Biochemist: This site on a leotiomyceta O-methyltransferase mixes aliphatic and aromatic side chains with charged ones. How does a binder cover the greasy surface without leaving charges buried and unpaired?

The target sequence: MLTVYPNEVLEVGVYVGLSSLVWSTAVGPEGKITGLEFDSNFAKLAEEAFEKYGVKNVEVVVGDALETLPALTPTEPYDMIFIDAQKRGYPKYLETILKCSQPGSQNRLLRPGGLIIGDNTLRCGFVADDSEDNPWRQYNWGEHRREYWKSEDITSLRAYNDAILKSDRLENWLCPLWDGVNITRLLD

The starting minibinder: MRKKLSKEEKLKILKFMMELFEDFKEYKKKKIKKNGGGDSDEFLDDLEKEFFKAIFIFYFVFFL

Predicted complex (target, then binder):
């Protein structure tokens, strides 16, 4: 099933650069990581970490991924696209990846058989059940995570997962670990 | 394409990543704490979850 070792990885959402360091180490120096990050301060923090650890195969593109993602023109399609950015953007990120990854197109974003990894796709089960029966509805999240079950994010994540299930171009496994990881393969 | 790795080579990479992650946590704690306010325990907890998730993706999805 998964027979291709990834060399080219796209990450939507870089934050402070931890996952980028993991991807860089795993693909090795011959591989490449591209990161899309909205916040120039986080991008700077990530790039400082790359310099500290001698990482040279990561490029960070600063801007809104709704704009920077469709603007990418990779010479080699990515083997994996990891999405961990604003949840309200997930359906559009998926739409863009599919549109820009048509069979036979030049500069396609994702290769046939490549993976789309959607992070935080279950939100403590709220994506499946946001009723008062969900035990996490009564949980005290503290102030910084109070928006964790915000209805706009839940609606967007549900739309993302539903679009994957409805597409004839995709197959997936929604892994329930952590806060949900939707592991999706592009068939064509 | 990166060539296939032996199990010993994969374990060496994992050990290196674990050591790098411990150093990264301390490095970022110093850089972020100069804001003077954020709850570093929640930040470090989030980093730890992201690290092990990334390890899972590479070891269970690509290395198996």
């Amino acid at each position: 099933m998964l027979t291709v070792y990834p060399n080219e990885v796209l990450e939507v959402g870089v934050y402070v650069g931890l996952s980028s360091l993991v991807w860089s180490t795993a693909v090795g120096p011959e591989g490449k990581i591209t990161g899309l990050e909205f916040d120039s301060n986080f991008a700077k923090l990530a790039e400082e970490a790359f310099e500290k650890y001698g990482v040279k195969n990561v490029e960070v593109v600063v801007g809104d991924a709704l704009e920077t993602l469709p603007a990418l023109t990779p010479t080699e399609p990515y083997d994996m696209i990891f999405i961990d950015a604003q949840k309200r953007g997930y359906p559009k990120y998926l739409e863009t990846i599919l549109k820009c990854s048509q069979p036979g197109s030049q500069n396609r974003l994702l290769r046939p058989g490549g993976l789309i990894i959607g992070d935080n796709t279950l939100r403590c089960g709220f994506v499946a059940d946001d009723s008062e029966d969900n035990p996490w509805r009564q949980y005290n999240w503290g102030e910084h995570r109070r928006e964790y079950w915000k209805s706009e994010d839940i609606t967007s994540l549900r739309a993302y997962n539903d679009a994957i299930l409805k597409s004839d171009r995709l197959e997936n496994w929604l892994c329930p670990l952590w806060d949900g990881v939707n592991i999706t393969r592009l068939l064509d | 394409m990166r060539k296939k790795l032996s199990k010993e080579e994969k374990l060496k990479i994992l050990k290196f990543m674990m050591e790098l992650f411990e150093d990264f946590k301390e490095y970022k704690k110093k850089k972020i704490k100069k804001n003077g306010g954020g709850d570093s325990d929640e930040f470090l907890d989030d980093l730890e979850k992201e690290f092990f998730k990334a390890i899972f993706i590479f070891y269970f999805v690509f290395f198996l």

Structural biologist: It approaches with two helices bearing both hydrophobic and charged residues. All the structures and binding changes here are computed predictions, not observations.

Biochemist: Is the binder's A54W variant stronger than the starting design?

Structural biologist: No, it is predicted to be weaker. A54, in the second helix, rests against the target's V22 and W23. With tryptophan there is no reliable placement of the binder, which suggests that the rigid double ring fits this spot poorly.

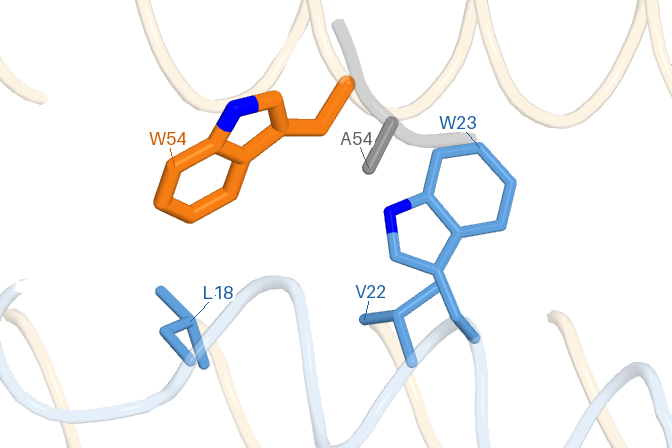
A54W beside target L18, V22 and W23, with the old side chain gray, the new one orange and target residues blue. Each close-up shows one of several predicted models, with close polar atoms joined by dashes; the text goes by what most predictions agree on, which may be fewer bonds.

Biochemist: Could A54P give a tighter hold?

Structural biologist: No, the modelled hold is far looser, and the binding position is uncertain. Proline lacks the amide hydrogen a helix needs, so it probably distorts the segment facing the target's V22 and W23.

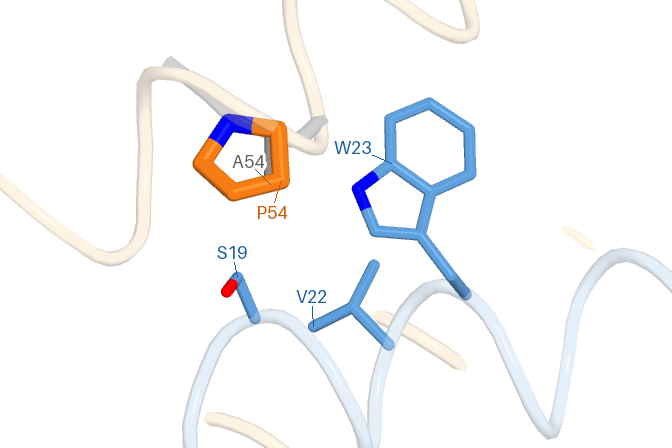
A54P with target S19, V22 and W23.

Biochemist: Can I55A be regarded as beneficial for engaging the target?

Structural biologist: No, it is predicted to be detrimental. The binder's I55 makes no consistent contact with the target, yet alanine leaves the complex poorly defined. Perhaps isoleucine supports the binder's own fold.

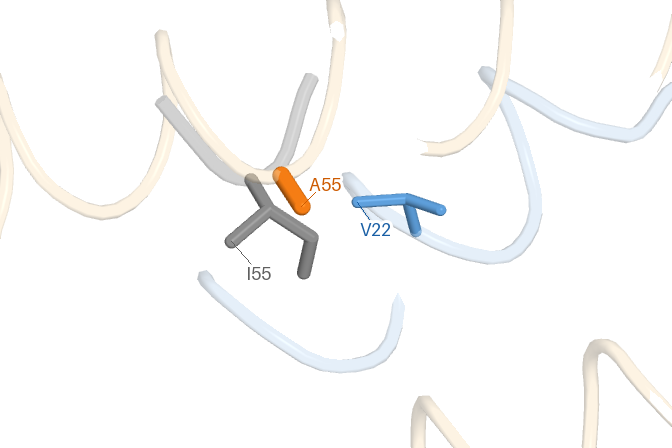
I55A near target V22.

Biochemist: Does Y27R make a stronger binder?

Structural biologist: No, a weaker one in the model. Y27, in the first helix, lies against the target's A49 and K52, and the arginine variant has no dependable docked position. Trading a flat ring for a positive charge beside a lysine may be unfavorable.

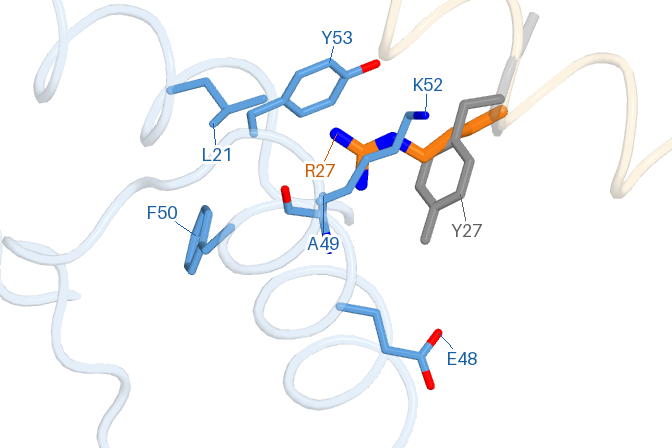
Y27R, laid onto the earlier design's pose, with target L21, E48, A49, F50, K52 and Y53.

Biochemist: Might F21H tighten the hold?

Structural biologist: No, it is expected to loosen it. The first helix's F21 touches the target's L18, whereas no convincing complex emerges with histidine. A smaller, more polar ring is plausibly a poorer partner for leucine.

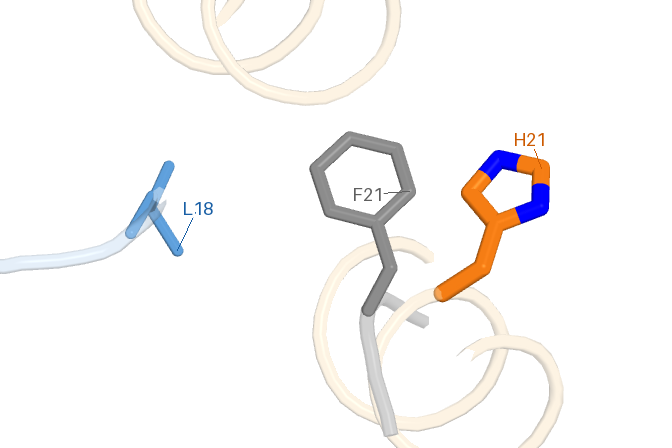
F21H beside target L18.

Biochemist: Is I55G beneficial?

Structural biologist: No, the prediction is detrimental, with the docking unresolved. As with alanine, there is no steady target contact to lose. Both substitutions remove hydrophobic bulk that the binder may need internally, and glycine also makes helices more flexible.

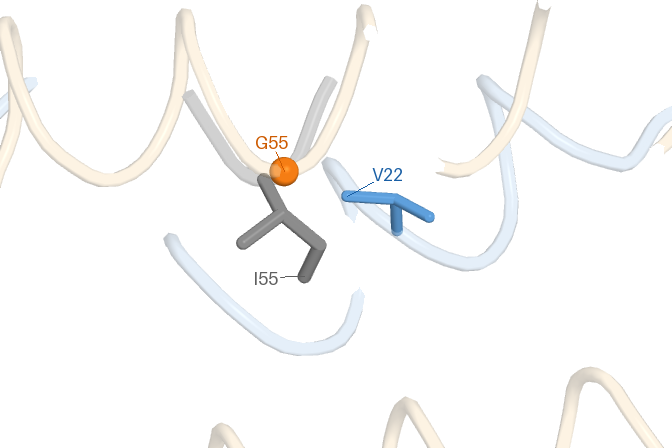
I55G near target V22.

Biochemist: Is the F58Y variant stronger than the starting design?

Structural biologist: Yes, it is predicted to be far stronger and becomes the best design so far. Either ring, in the second helix, sits against the target's A26. Elsewhere, the binder's L5 and K10 gain contact with target Y5, and its R2 replaces M1 against target V4, giving up packing on Y5 and a hydrogen bond to the A26 backbone. The added hydroxyl has no evident partner, so the gain may come from this rearrangement.

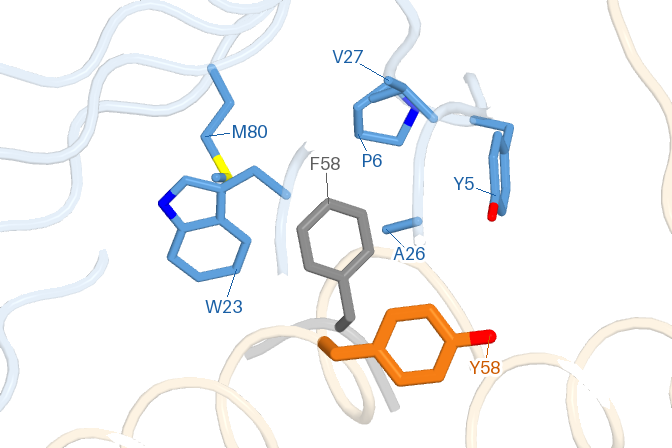
F58Y with target Y5, P6, W23, A26, V27 and M80.

Biochemist: With Y58 carried forward, could Y27W give a tighter hold?

Structural biologist: No, the computed hold is much looser. Tyrosine lies on the target's A49 and K52, but tryptophan finds no lasting partner. The binder's F21, D23 and F24 also lose packing on target L18, Y53 and V16, respectively. The second helix gains contacts, including a hydrogen bond from Y58 to target Y5, but these apparently cannot compensate.

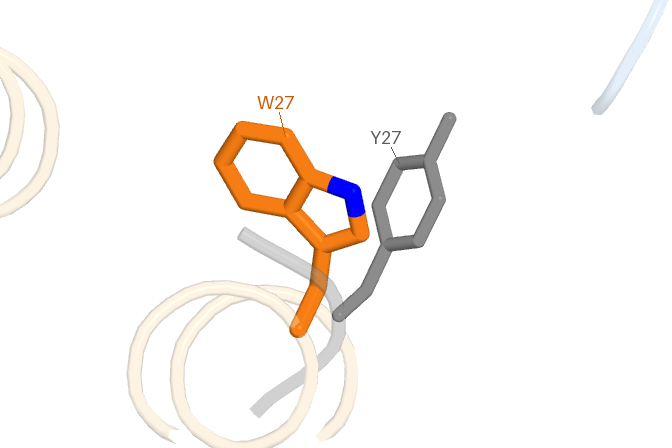
Y27W, with the old binder laid onto the new pose and no target residue close enough to draw.

Biochemist: Would D23F benefit engagement?

Structural biologist: No, it is predicted to be very detrimental. D23, in the first helix, both touches and hydrogen-bonds to the target's Y53. Phenylalanine cannot make that bond, which may be why the variant has no trustworthy pose.

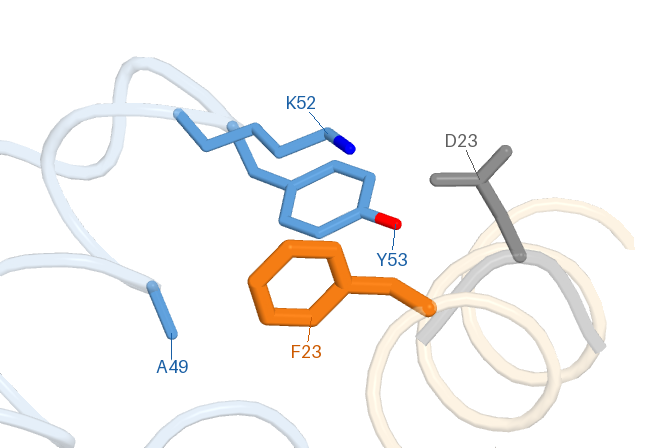
D23F with target A49, K52 and Y53.

Biochemist: Is Y27L stronger than the best design so far?

Structural biologist: No, it is far weaker in the model, and its placement is uncertain. Arginine, tryptophan and leucine all fall short here, so I infer that tyrosine's particular shape and polarity suit the target's A49 and K52.

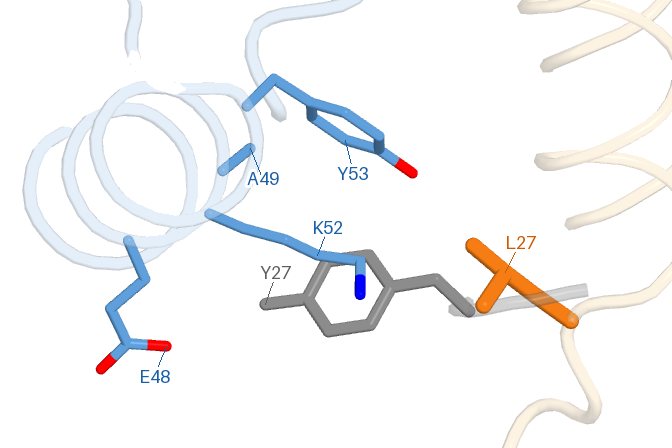
Y27L, laid onto the earlier design's pose, with target E48, A49, K52 and Y53.

Biochemist: Could F62L improve the grip?

Structural biologist: No, the expected grip is much looser. In the best design so far, F62, near the end of the second helix, nestles among the target's Y5, P6, W23, A26, V27 and M80. Leucine keeps only Y5, and the binder's V61 comes away from P6 and M80. Despite gains elsewhere, the pocket seems to need the broad ring.

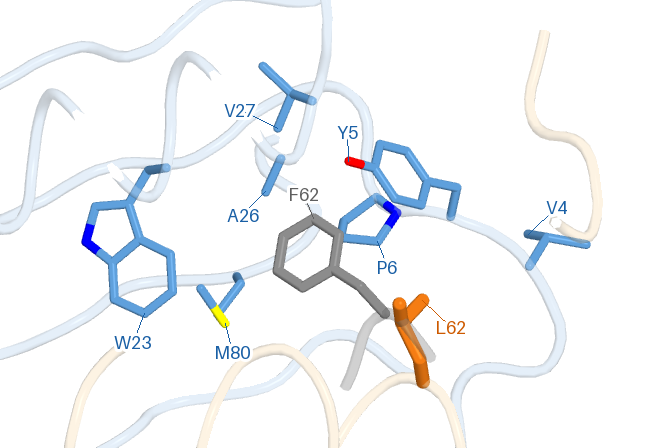
F62L with target V4, Y5, P6, W23, A26, V27 and M80.

Biochemist: Can K53Y be considered beneficial?

Structural biologist: No, it is computed to be detrimental. K53, in the second helix, lies against the target's D119 and W178 and forms a salt bridge with D119. Tyrosine keeps the packing, reaches V181 and hydrogen-bonds to the D179 backbone, but loses the salt bridge. That charge pair probably matters more, especially with the binder's acidic E50 nearby.

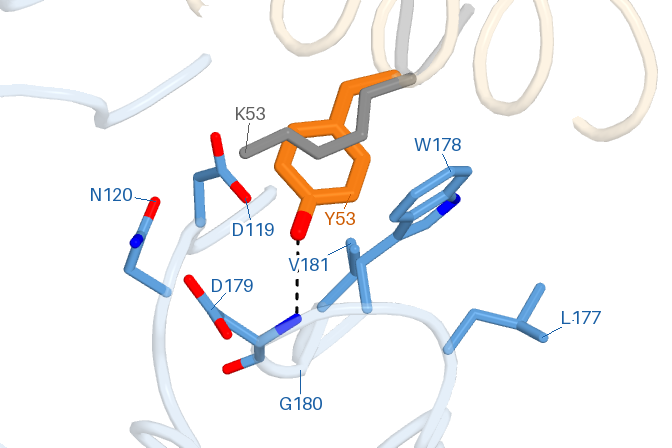
K53Y with target D119, N120, L177, W178, D179, G180 and V181.

Biochemist: Does R2K yield a stronger binder?

Structural biologist: No, the prediction is weaker. R2, in the binder's N-terminal loop, leans on the target's V4, while lysine makes no persistent contact. Both are positive, so arginine's longer reach or flat guanidinium group may be what counts.

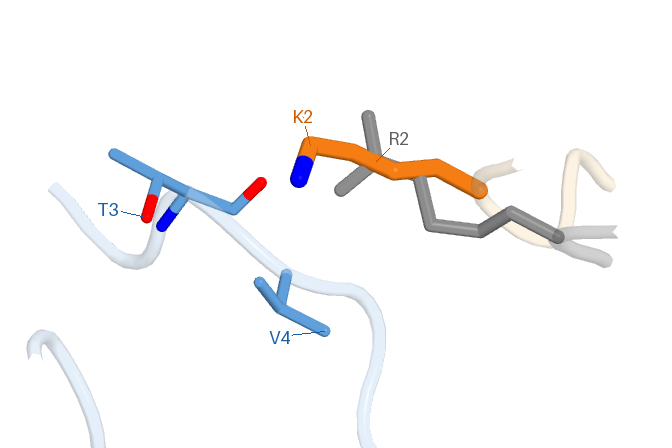
R2K beside target T3 and V4.

Biochemist: Could F62V hold the target more tightly?

Structural biologist: No, it is modelled to hold far more loosely. Of phenylalanine's partners on the target, valine retains only P6, and the binder's V61 loses P6, M80 and L115. A salt bridge appears between binder D23 and target K52, but, as with leucine, the underfilled pocket seems to dominate.

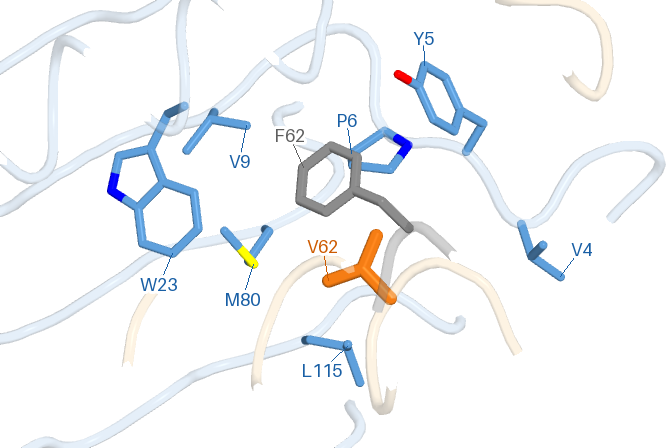
F62V with target V4, Y5, P6, V9, W23, M80 and L115.

Biochemist: Is A54L beneficial for engagement?

Structural biologist: Yes, it is predicted to be beneficial, and it is kept. Leucine preserves alanine's contacts with the target's V22 and W23 and extends to L18, S19 and F82. The binder's K53 gains target V181, while its L47 and F56 lose target L18 and L177. Leucine seems to fill a hydrophobic hollow without tryptophan's bulk or proline's backbone strain.

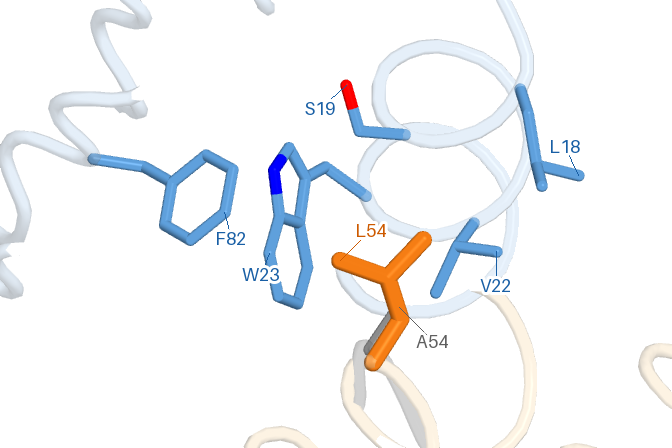
A54L with target L18, S19, V22, W23 and F82.

Biochemist: Which design is best overall?

Structural biologist: The one combining F58Y and A54L. It has a confidently modelled interface and is predicted to bind far better than the start.

Its sequence: MRKKLSKEEKLKILKFMMELFEDFKEYKKKKIKKNGGGDSDEFLDDLEKEFFKLIFIYYFVFFL

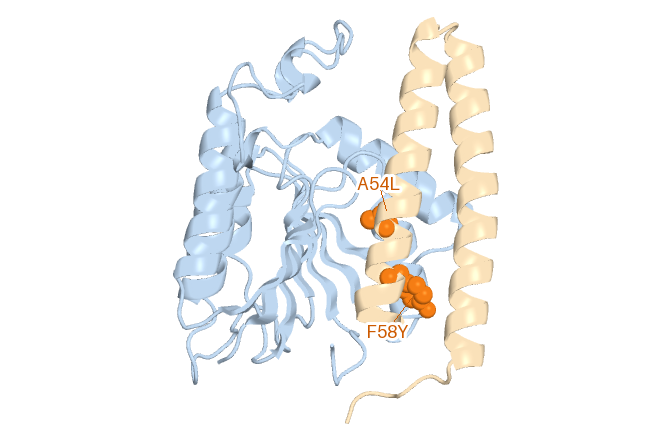
The final complex, with the target pale blue, the binder pale orange and the side chains that differ from the start as orange spheres.

Biochemist: So what does this target want from a binder?

Structural biologist: The predictions favor well-fitted hydrophobic side chains along the second helix: leucine at 54 against target V22, W23 and F82, tyrosine at 58 over A26, and phenylalanine at 62 in the pocket around P6 and M80. On the first helix, they favor phenylalanine at 21 against target L18 and tyrosine at 27 against A49 and K52.

They also favor keeping the binder's D23 hydrogen-bonded to target Y53, its K53 paired with target D119, and arginine at 2. They argue against shrinking binder residue 62, putting tryptophan at 27 or 54, placing proline at 54, trading those polar partners for aromatic rings, or trimming I55 just because it makes no steady contact with the target.